The binder covered two adjoining surfaces of a TonB C-terminal domain-containing protein: a largely hydrophobic helix at the start of the chain, and a group of strands and loops where aromatic side chains lay among charged ones. All structures were modeled, and every effect on binding is a computed estimate that has not been tested experimentally.

Target sequence: MLQSLKLAFCAYLLVFSHSVSADDAELNRVAKKIKSQIEKSIKKSKAPLVGYCDVFIDLGYTQQAHAVVKKVSTLGDHELCKIAKRTIKQGNKYTYDVPERYIRIQITAR

Starting binder sequence: SDEEFFENMLFMMLRHQQRNPGEFREAFRVFLDTLRRLNPDEPESFHRLLRELEELVDSGRFDPDRFERLMRRLKDMLAQ

The two are predicted to dock like this:
């Protein structure tokens, strides 16, 4: 049953390649700022972190000047993603140029 | 897990629609057509759900919250 969903999504992905970039940080000001904040938090960690964390952020634009973090979720290495979730909290505010709701950030640590 | 797959797929589709609505619409038509082909014996409620999704995506006024609700109904029907 869910196998048909997976196959249909594979067909979806085969139609194009450009819009499936893994990381918005080069394209979106808020994403770039958030990625920088998470990278700083990782540098301050004393644990030898190695891995990958995909960070998914839902932004709200109810205020004229700021994007507000509404929801953060992650997929990847438990310790690395834990740092990302502690760094970026619901309610955090960012200046923005484009009011994009769905932001994906890719974090890698070596 | 199947839950992680669905959540990732849903987010990627919502982000795709945000970044390039035209490409999303074309790719999503392929998604729906594939589901129709793979599930020929599903009841009318399934086909009605796929038509609702198609209408939402084609409307020119995309509502991401309604899209998410419809996609979750689709997941639930296919899990049965």
């Amino acid at each position: 049953m869910l196998q048909s969903l997976k196959l249909a999504f594979c067909a979806y992905l085969l139609v194009f390649s450009h819009s499936v970039s893994a990381d918005d940080a080069e394209l979106n000001r808020v994403a770039k700022k958030i990625k920088s904040q998470i990278e700083k938090s990782i540098k301050k960690s004393k644990a030898p972190l190695v891995g990958y964390c995909d960070v998914f952020i839902d932004l709200g634009y109810t205020q004229q000047a700021h994007a507000v973090v509404k929801k953060v979720s992650t997929l990847g290495d438990h310790e690395l993603c834990k740092i990302a979730k502690r760094t970026i909290k619901q309610g955090n505010k960012y200046t923005y140029d484009v009011p994009e709701r769905y932001i994906r950030i890719q974090i890698t640590a070596r | 897990s199947d839950e992680e797959f669905f959540e990732n797929m849903l987010f990627m589709m919502l982000r795709h629609q945000q970044r390039n609505p035209g490409e999303f619409r074309e790719a999503f038509r392929v998604f729906l057509d594939t589901l129709r082909r793979l599930n020929p014996d599903e009841p009318e409620s399934f086909h009605r759900l796929l038509r609702e999704l198609e209408e939402l995506v084609d409307s020119g006024r995309f509502d991401p919250d309604r899209f998410e609700r419809l996609m979750r109904r689709l997941k639930d029907m296919l899990a049965q």

Binder helix 2 ran along the target helix, laying F31 against target L5, A8, F9 and Y12. Binder helix 1 spanned both surfaces, reaching target F9 and Y12 on one side and F56 and Y102 on the other. Binder helix 4 added contacts with target L5, R101 and Y102. This sequence served as the first working design, and each variant was made from, and compared with, the working design of the time.

A27L, in binder helix 2, was predicted to be neutral. Leucine met the same target residues as alanine, Y12, V15 and F16, so the extra bulk was accommodated without evident gain. The mutation was not kept.

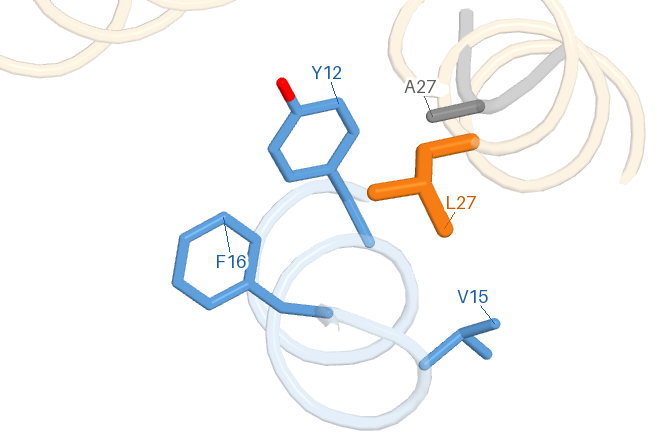
A27L is shown with the old side chain in gray, the new one in orange, and target Y12, V15 and F16 in blue. The close-ups each come from a single predicted structure, whose polar contacts are dashed; the text counts only contacts that most of the models share.

H16Y/L35F underperformed in silico. In helix 1, histidine had hydrogen-bonded to target Y12, whereas tyrosine left that ring and lay against target F16 and V20. In helix 2, phenylalanine retained leucine's contacts with target S4, L5 and A8. The lost hydrogen bond was a plausible cost, although the two mutations were not separated.

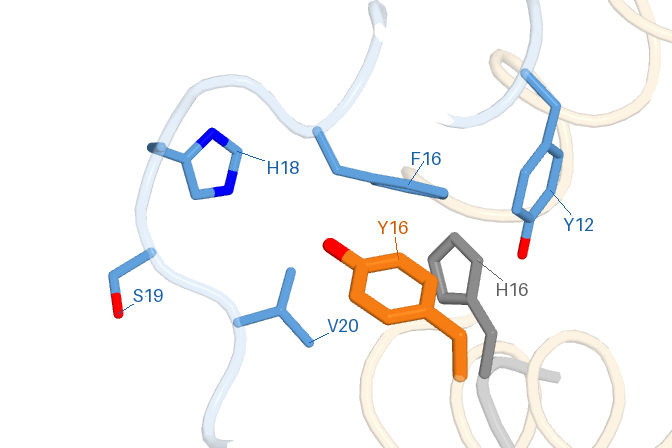
H16Y is shown with target Y12, F16 and V20.

Predicted affinity decreased with F11V/F31A/E42F. Valine at binder position 11 kept target F56 but lost Y102 and I103, while alanine at 31 kept target A8 but lost L5, F9 and Y12. Loop position 42 made no stable contact in either form. Reduced hydrophobic coverage probably contributed.

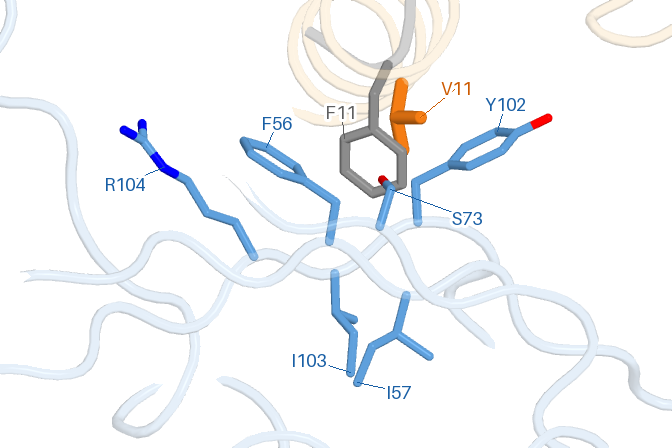
F11V is shown with target F56, Y102 and I103.

R15W/T34V was predicted to be beneficial and became the working design. In helix 1, arginine had formed a salt bridge with target D24 and a hydrogen bond to the target S21 backbone, but sat close to the like charge of target R104. Tryptophan hydrogen-bonded to D24 and rested against target Y102 and R104, plausibly replacing repulsion with packing. Valine at 34 kept target A8 and lost A11; its own contribution was not isolated.

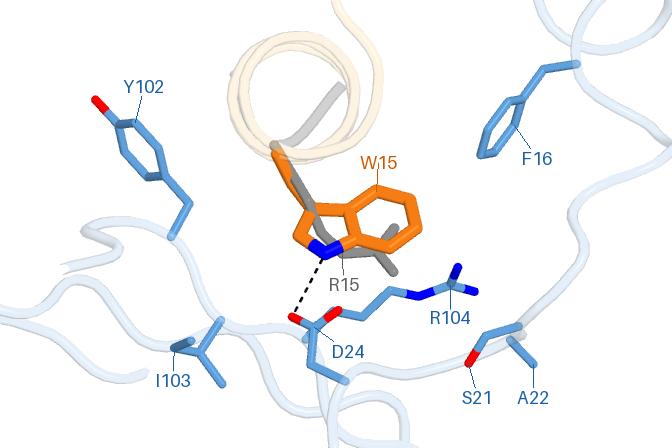
R15W is shown with target S21, D24, Y102 and R104.

W15Q was predicted to be strongly deleterious. Glutamine still hydrogen-bonded to target D24 and added a bond to the target Y102 backbone, but no longer lay against target R104. Hydrogen bonding alone apparently could not replace the broad surface of the indole ring.

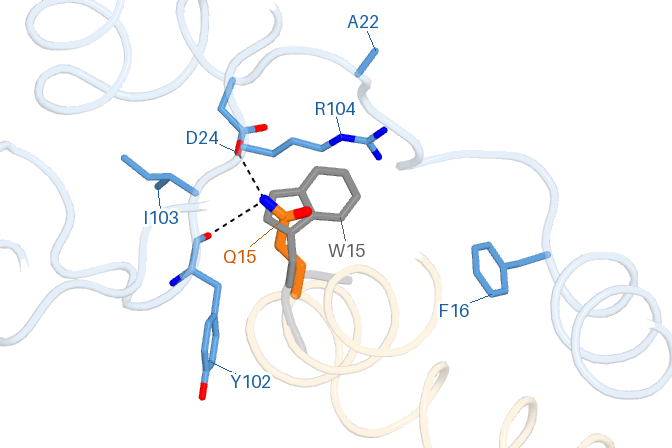
W15Q is shown with target D24, Y102 and R104.

N8G/N20D/E68D outperformed the working design in silico, and all three mutations were carried forward. Only position 8, in helix 1, contacted the target steadily: asparagine had pressed against target F56, whereas glycine merely grazed F56, S73, T74 and L75. Binder E4 gained a salt bridge with target K85, and binder F11 shifted from target I57 and I103 toward D58 and K71. Removing the side chain may have let the helix settle differently on the strands.

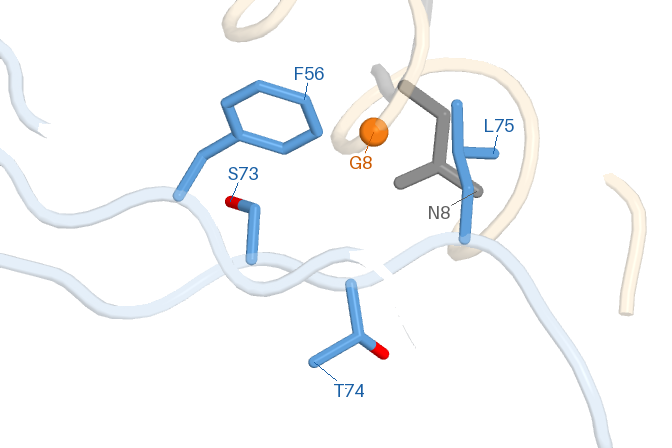
N8G is shown with target F56, S73, T74 and L75.

F24Y/L35V, both in helix 2, lowered predicted affinity. Tyrosine at 24 preserved the contact with target Y12. Leucine at 35 had nestled against target S4, L5 and A8, but the shorter valine scarcely reached L5 and A8, suggesting an underfilled hydrophobic patch. The salt bridge from binder E4 to target K85 also disappeared.

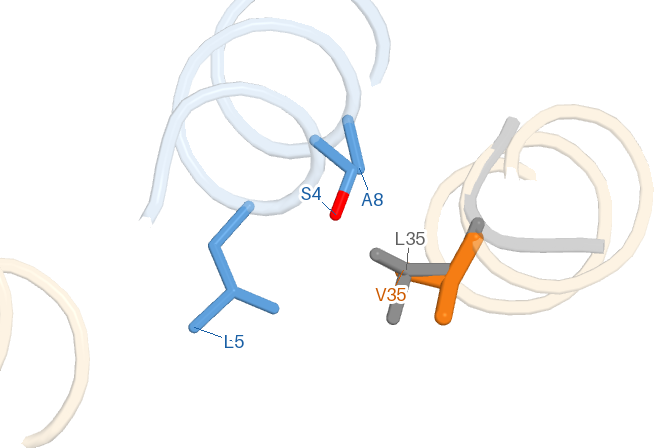
L35V is shown with target S4, L5 and A8.

Q18R/F28M was predicted to be deleterious. Glutamine in helix 1 had hydrogen-bonded to the backbone of target R101 and Y102, and arginine exchanged those bonds for a salt bridge with target E100. Methionine at 28 engaged target Y12 more fully, while binder F24 lost that contact. The new charge pair may have been a poor substitute for bonds to the backbone.

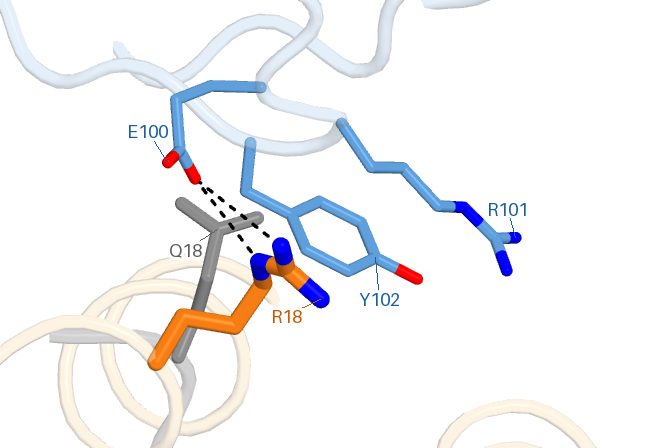
Q18R is shown with target E100, R101 and Y102.

A27S left predicted affinity essentially unchanged and was not adopted. Serine, like alanine, contacted target Y12 and V15. Together with A27L, this suggested a position tolerant of both added bulk and modest polarity.

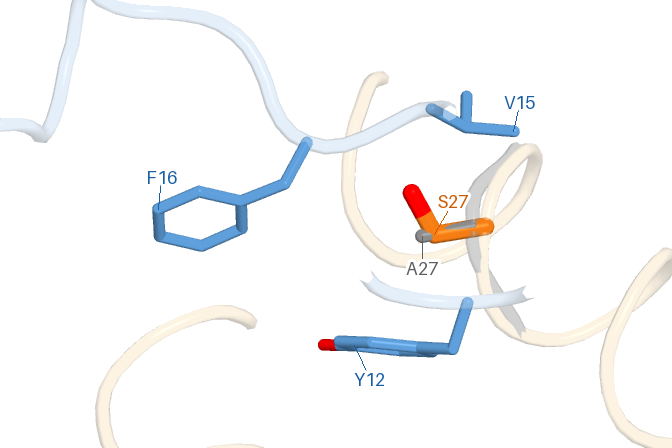
A27S is shown with target Y12, V15 and F16.

With W15Y/F31K/K75Y, predicted affinity decreased sharply. Tyrosine at 15 preserved the hydrogen bond to target D24 but lost target F16, V20 and F56, which tryptophan reached in the working design. Lysine at 31 lost target L5 and A8 and brought a charge onto a hydrophobic face. Either change could have outweighed the closer contact of binder Y75, in helix 4, with target L2.

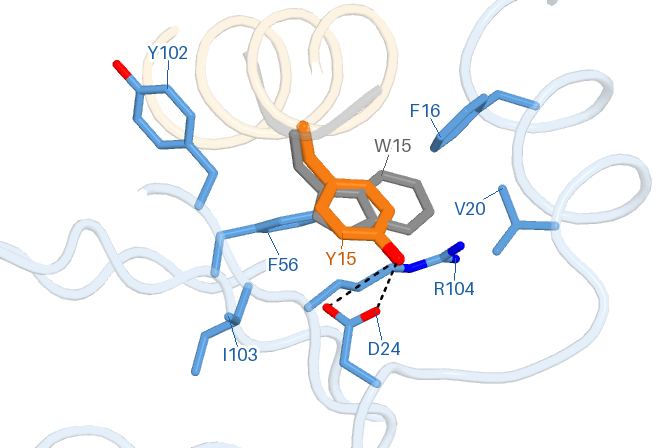
W15Y is shown with target F16, V20, D24, F56 and Y102.

F24D/F28W/F31W, all in helix 2, underperformed in silico. Aspartate at 24 largely gave up target Y12, and tryptophan at 28 only brushed that ring, as phenylalanine had. Tryptophan at 31 kept target L5, A8 and Y12 but lost F9. The larger rings thus appeared to cover the target helix no better.

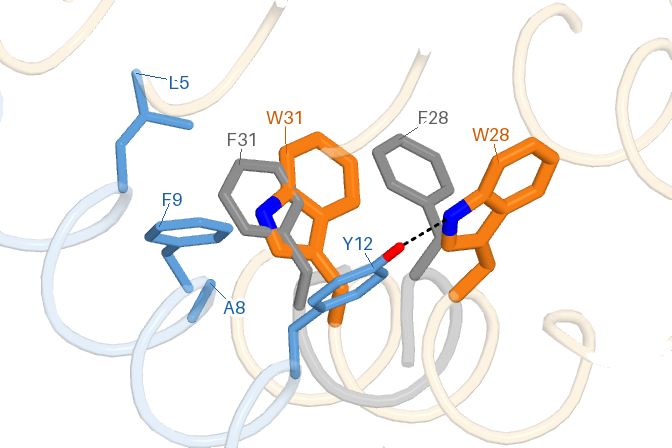
F31W and F28W are shown with target L5, A8, F9 and Y12.

G8E/D20M was predicted to be deleterious. Glutamate at 8 contacted target F56 and L75 but approached the negative charge of target D54, and binder E4 lost its salt bridge with target K85. Repulsion or added bulk may have outweighed the new contacts of binder M20 with target S19 and V20.

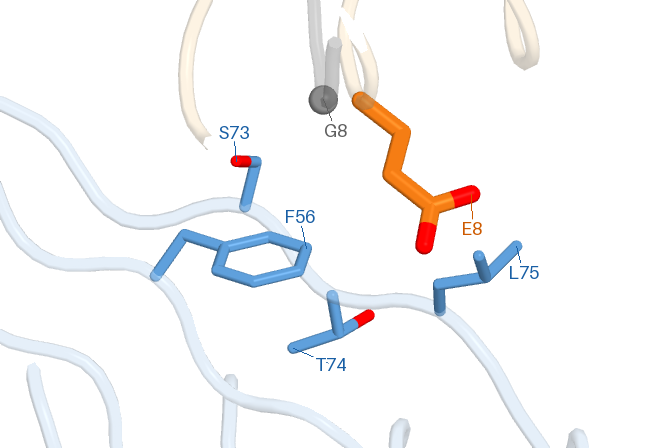
G8E is shown with target F56, S73, T74 and L75.

L14F/N39H/P64D decreased predicted affinity. Phenylalanine at 14 stayed against target Y102, and histidine at loop position 39 preserved the hydrogen bond to target S4. In helix 4, aspartate at 64 added a hydrogen bond to target Y102 and a salt bridge with target R101, while binder D65 lost its own bridge to R101. These contacts did not clearly explain the result.

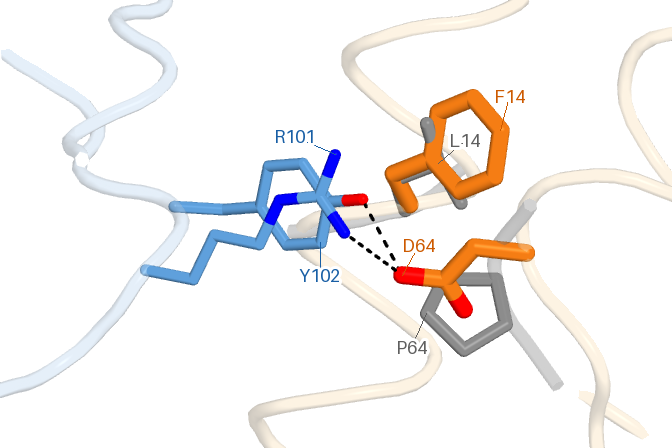
P64D and L14F are shown with target R101 and Y102.

G8T/R19K/D65K underperformed by a wide margin in silico. Threonine at 8 added hydrogen bonds to target S73 and the T74 backbone, and lysine at 19 paired with target E100 as well as D24. Lysine at 65, however, abolished the salt bridge with target R101, and binder P64 left target Y102. Loosening of this end of helix 4, or renewed bulk at position 8, may have been responsible.

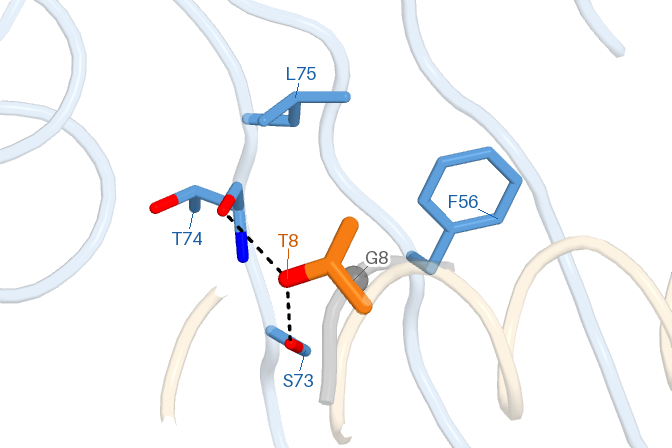
G8T is shown with target F56, S73, T74 and L75.

G8R/L14R, both in helix 1, was predicted to be strongly deleterious. Arginine at 8 lay against target L75, and arginine at 14 replaced leucine against target Y102. Binder E4 again lost target K85. Two long, charged side chains probably suited these packing sites poorly, though their effects were not separated.

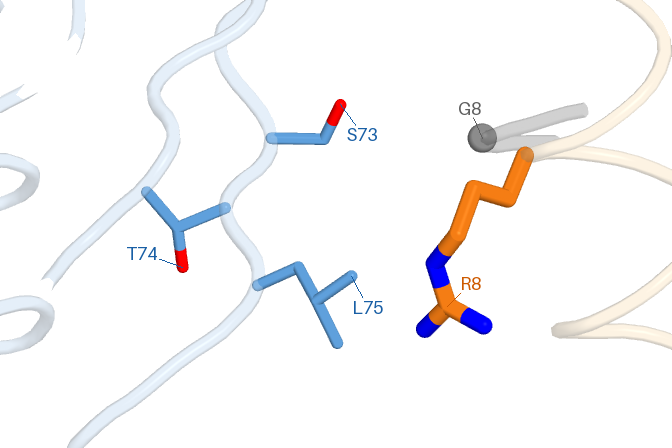
G8R is shown with target S73, T74 and L75.

F11G increased predicted affinity and was carried forward. Phenylalanine in helix 1 had contacted target F56, D58, K71, S73 and Y102, whereas glycine only skimmed F56 and S73. In the resulting model, binder E7 formed a salt bridge with target K71, and binder M12 lay among target F9, L13, F16, F56 and L75. Removing the ring may have allowed its neighbors a better fit against the strands.

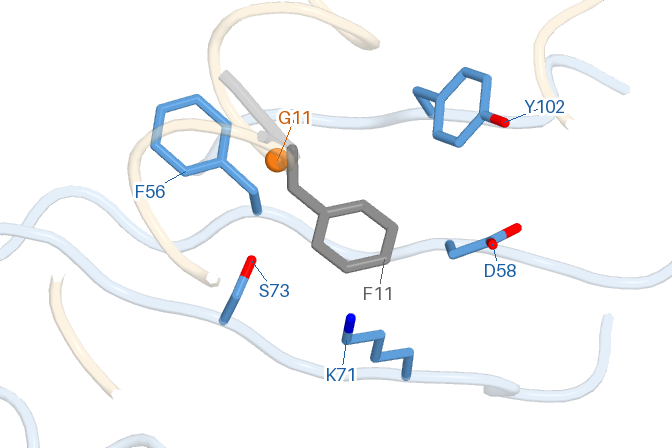
F11G is shown with target F56, D58, K71, S73 and Y102.

The best design overall therefore carried N8G/F11G/R15W/N20D/T34V/E68D. It far outperformed the starting binder in silico, and its interface was modeled with confidence.

Final binder sequence: SDEEFFEGMLGMMLWHQQRDPGEFREAFRVFLDVLRRLNPDEPESFHRLLRELEELVDSGRFDPDRFDRLMRRLKDMLAQ

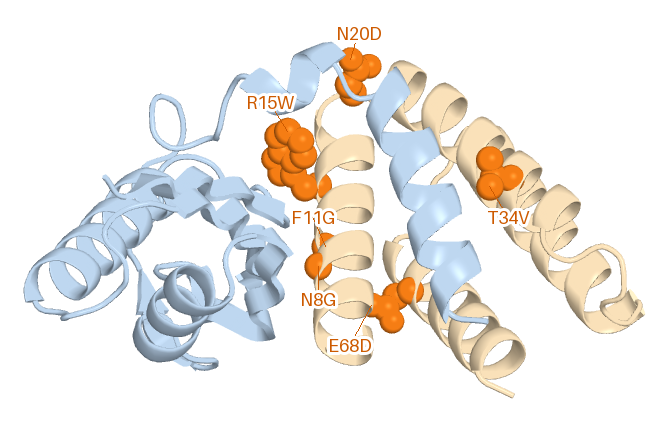
The final complex is shown with the target in pale blue, the binder in pale orange, and side chains that differ from the start as orange spheres.

The predictions favored a binder whose first helix was nearly bare where it crossed the target strands, with glycine at positions 8 and 11, and which carried tryptophan at 15. That ring combined a hydrogen bond to target D24 with packing against target F16, F56, Y102, I103 and R104. Glycine at 11 and tryptophan at 15 were supported by single mutations, whereas the other preferences were inferred from combined ones.

Along the target helix, the favored designs retained hydrophobic binder residues F24, F31 and L35, with binder H16 hydrogen-bonded to target Y12. Around target R101 and Y102, they kept binder L14 for packing, Q18 for backbone hydrogen bonds and D65 for a complementary charge. Binder position 27 tolerated alanine, leucine or serine. The predictions argued against restoring a side chain at binder position 8, shrinking those at 15, 31 or 35, placing charges against the hydrophobic target helix, or reversing the charge at 65.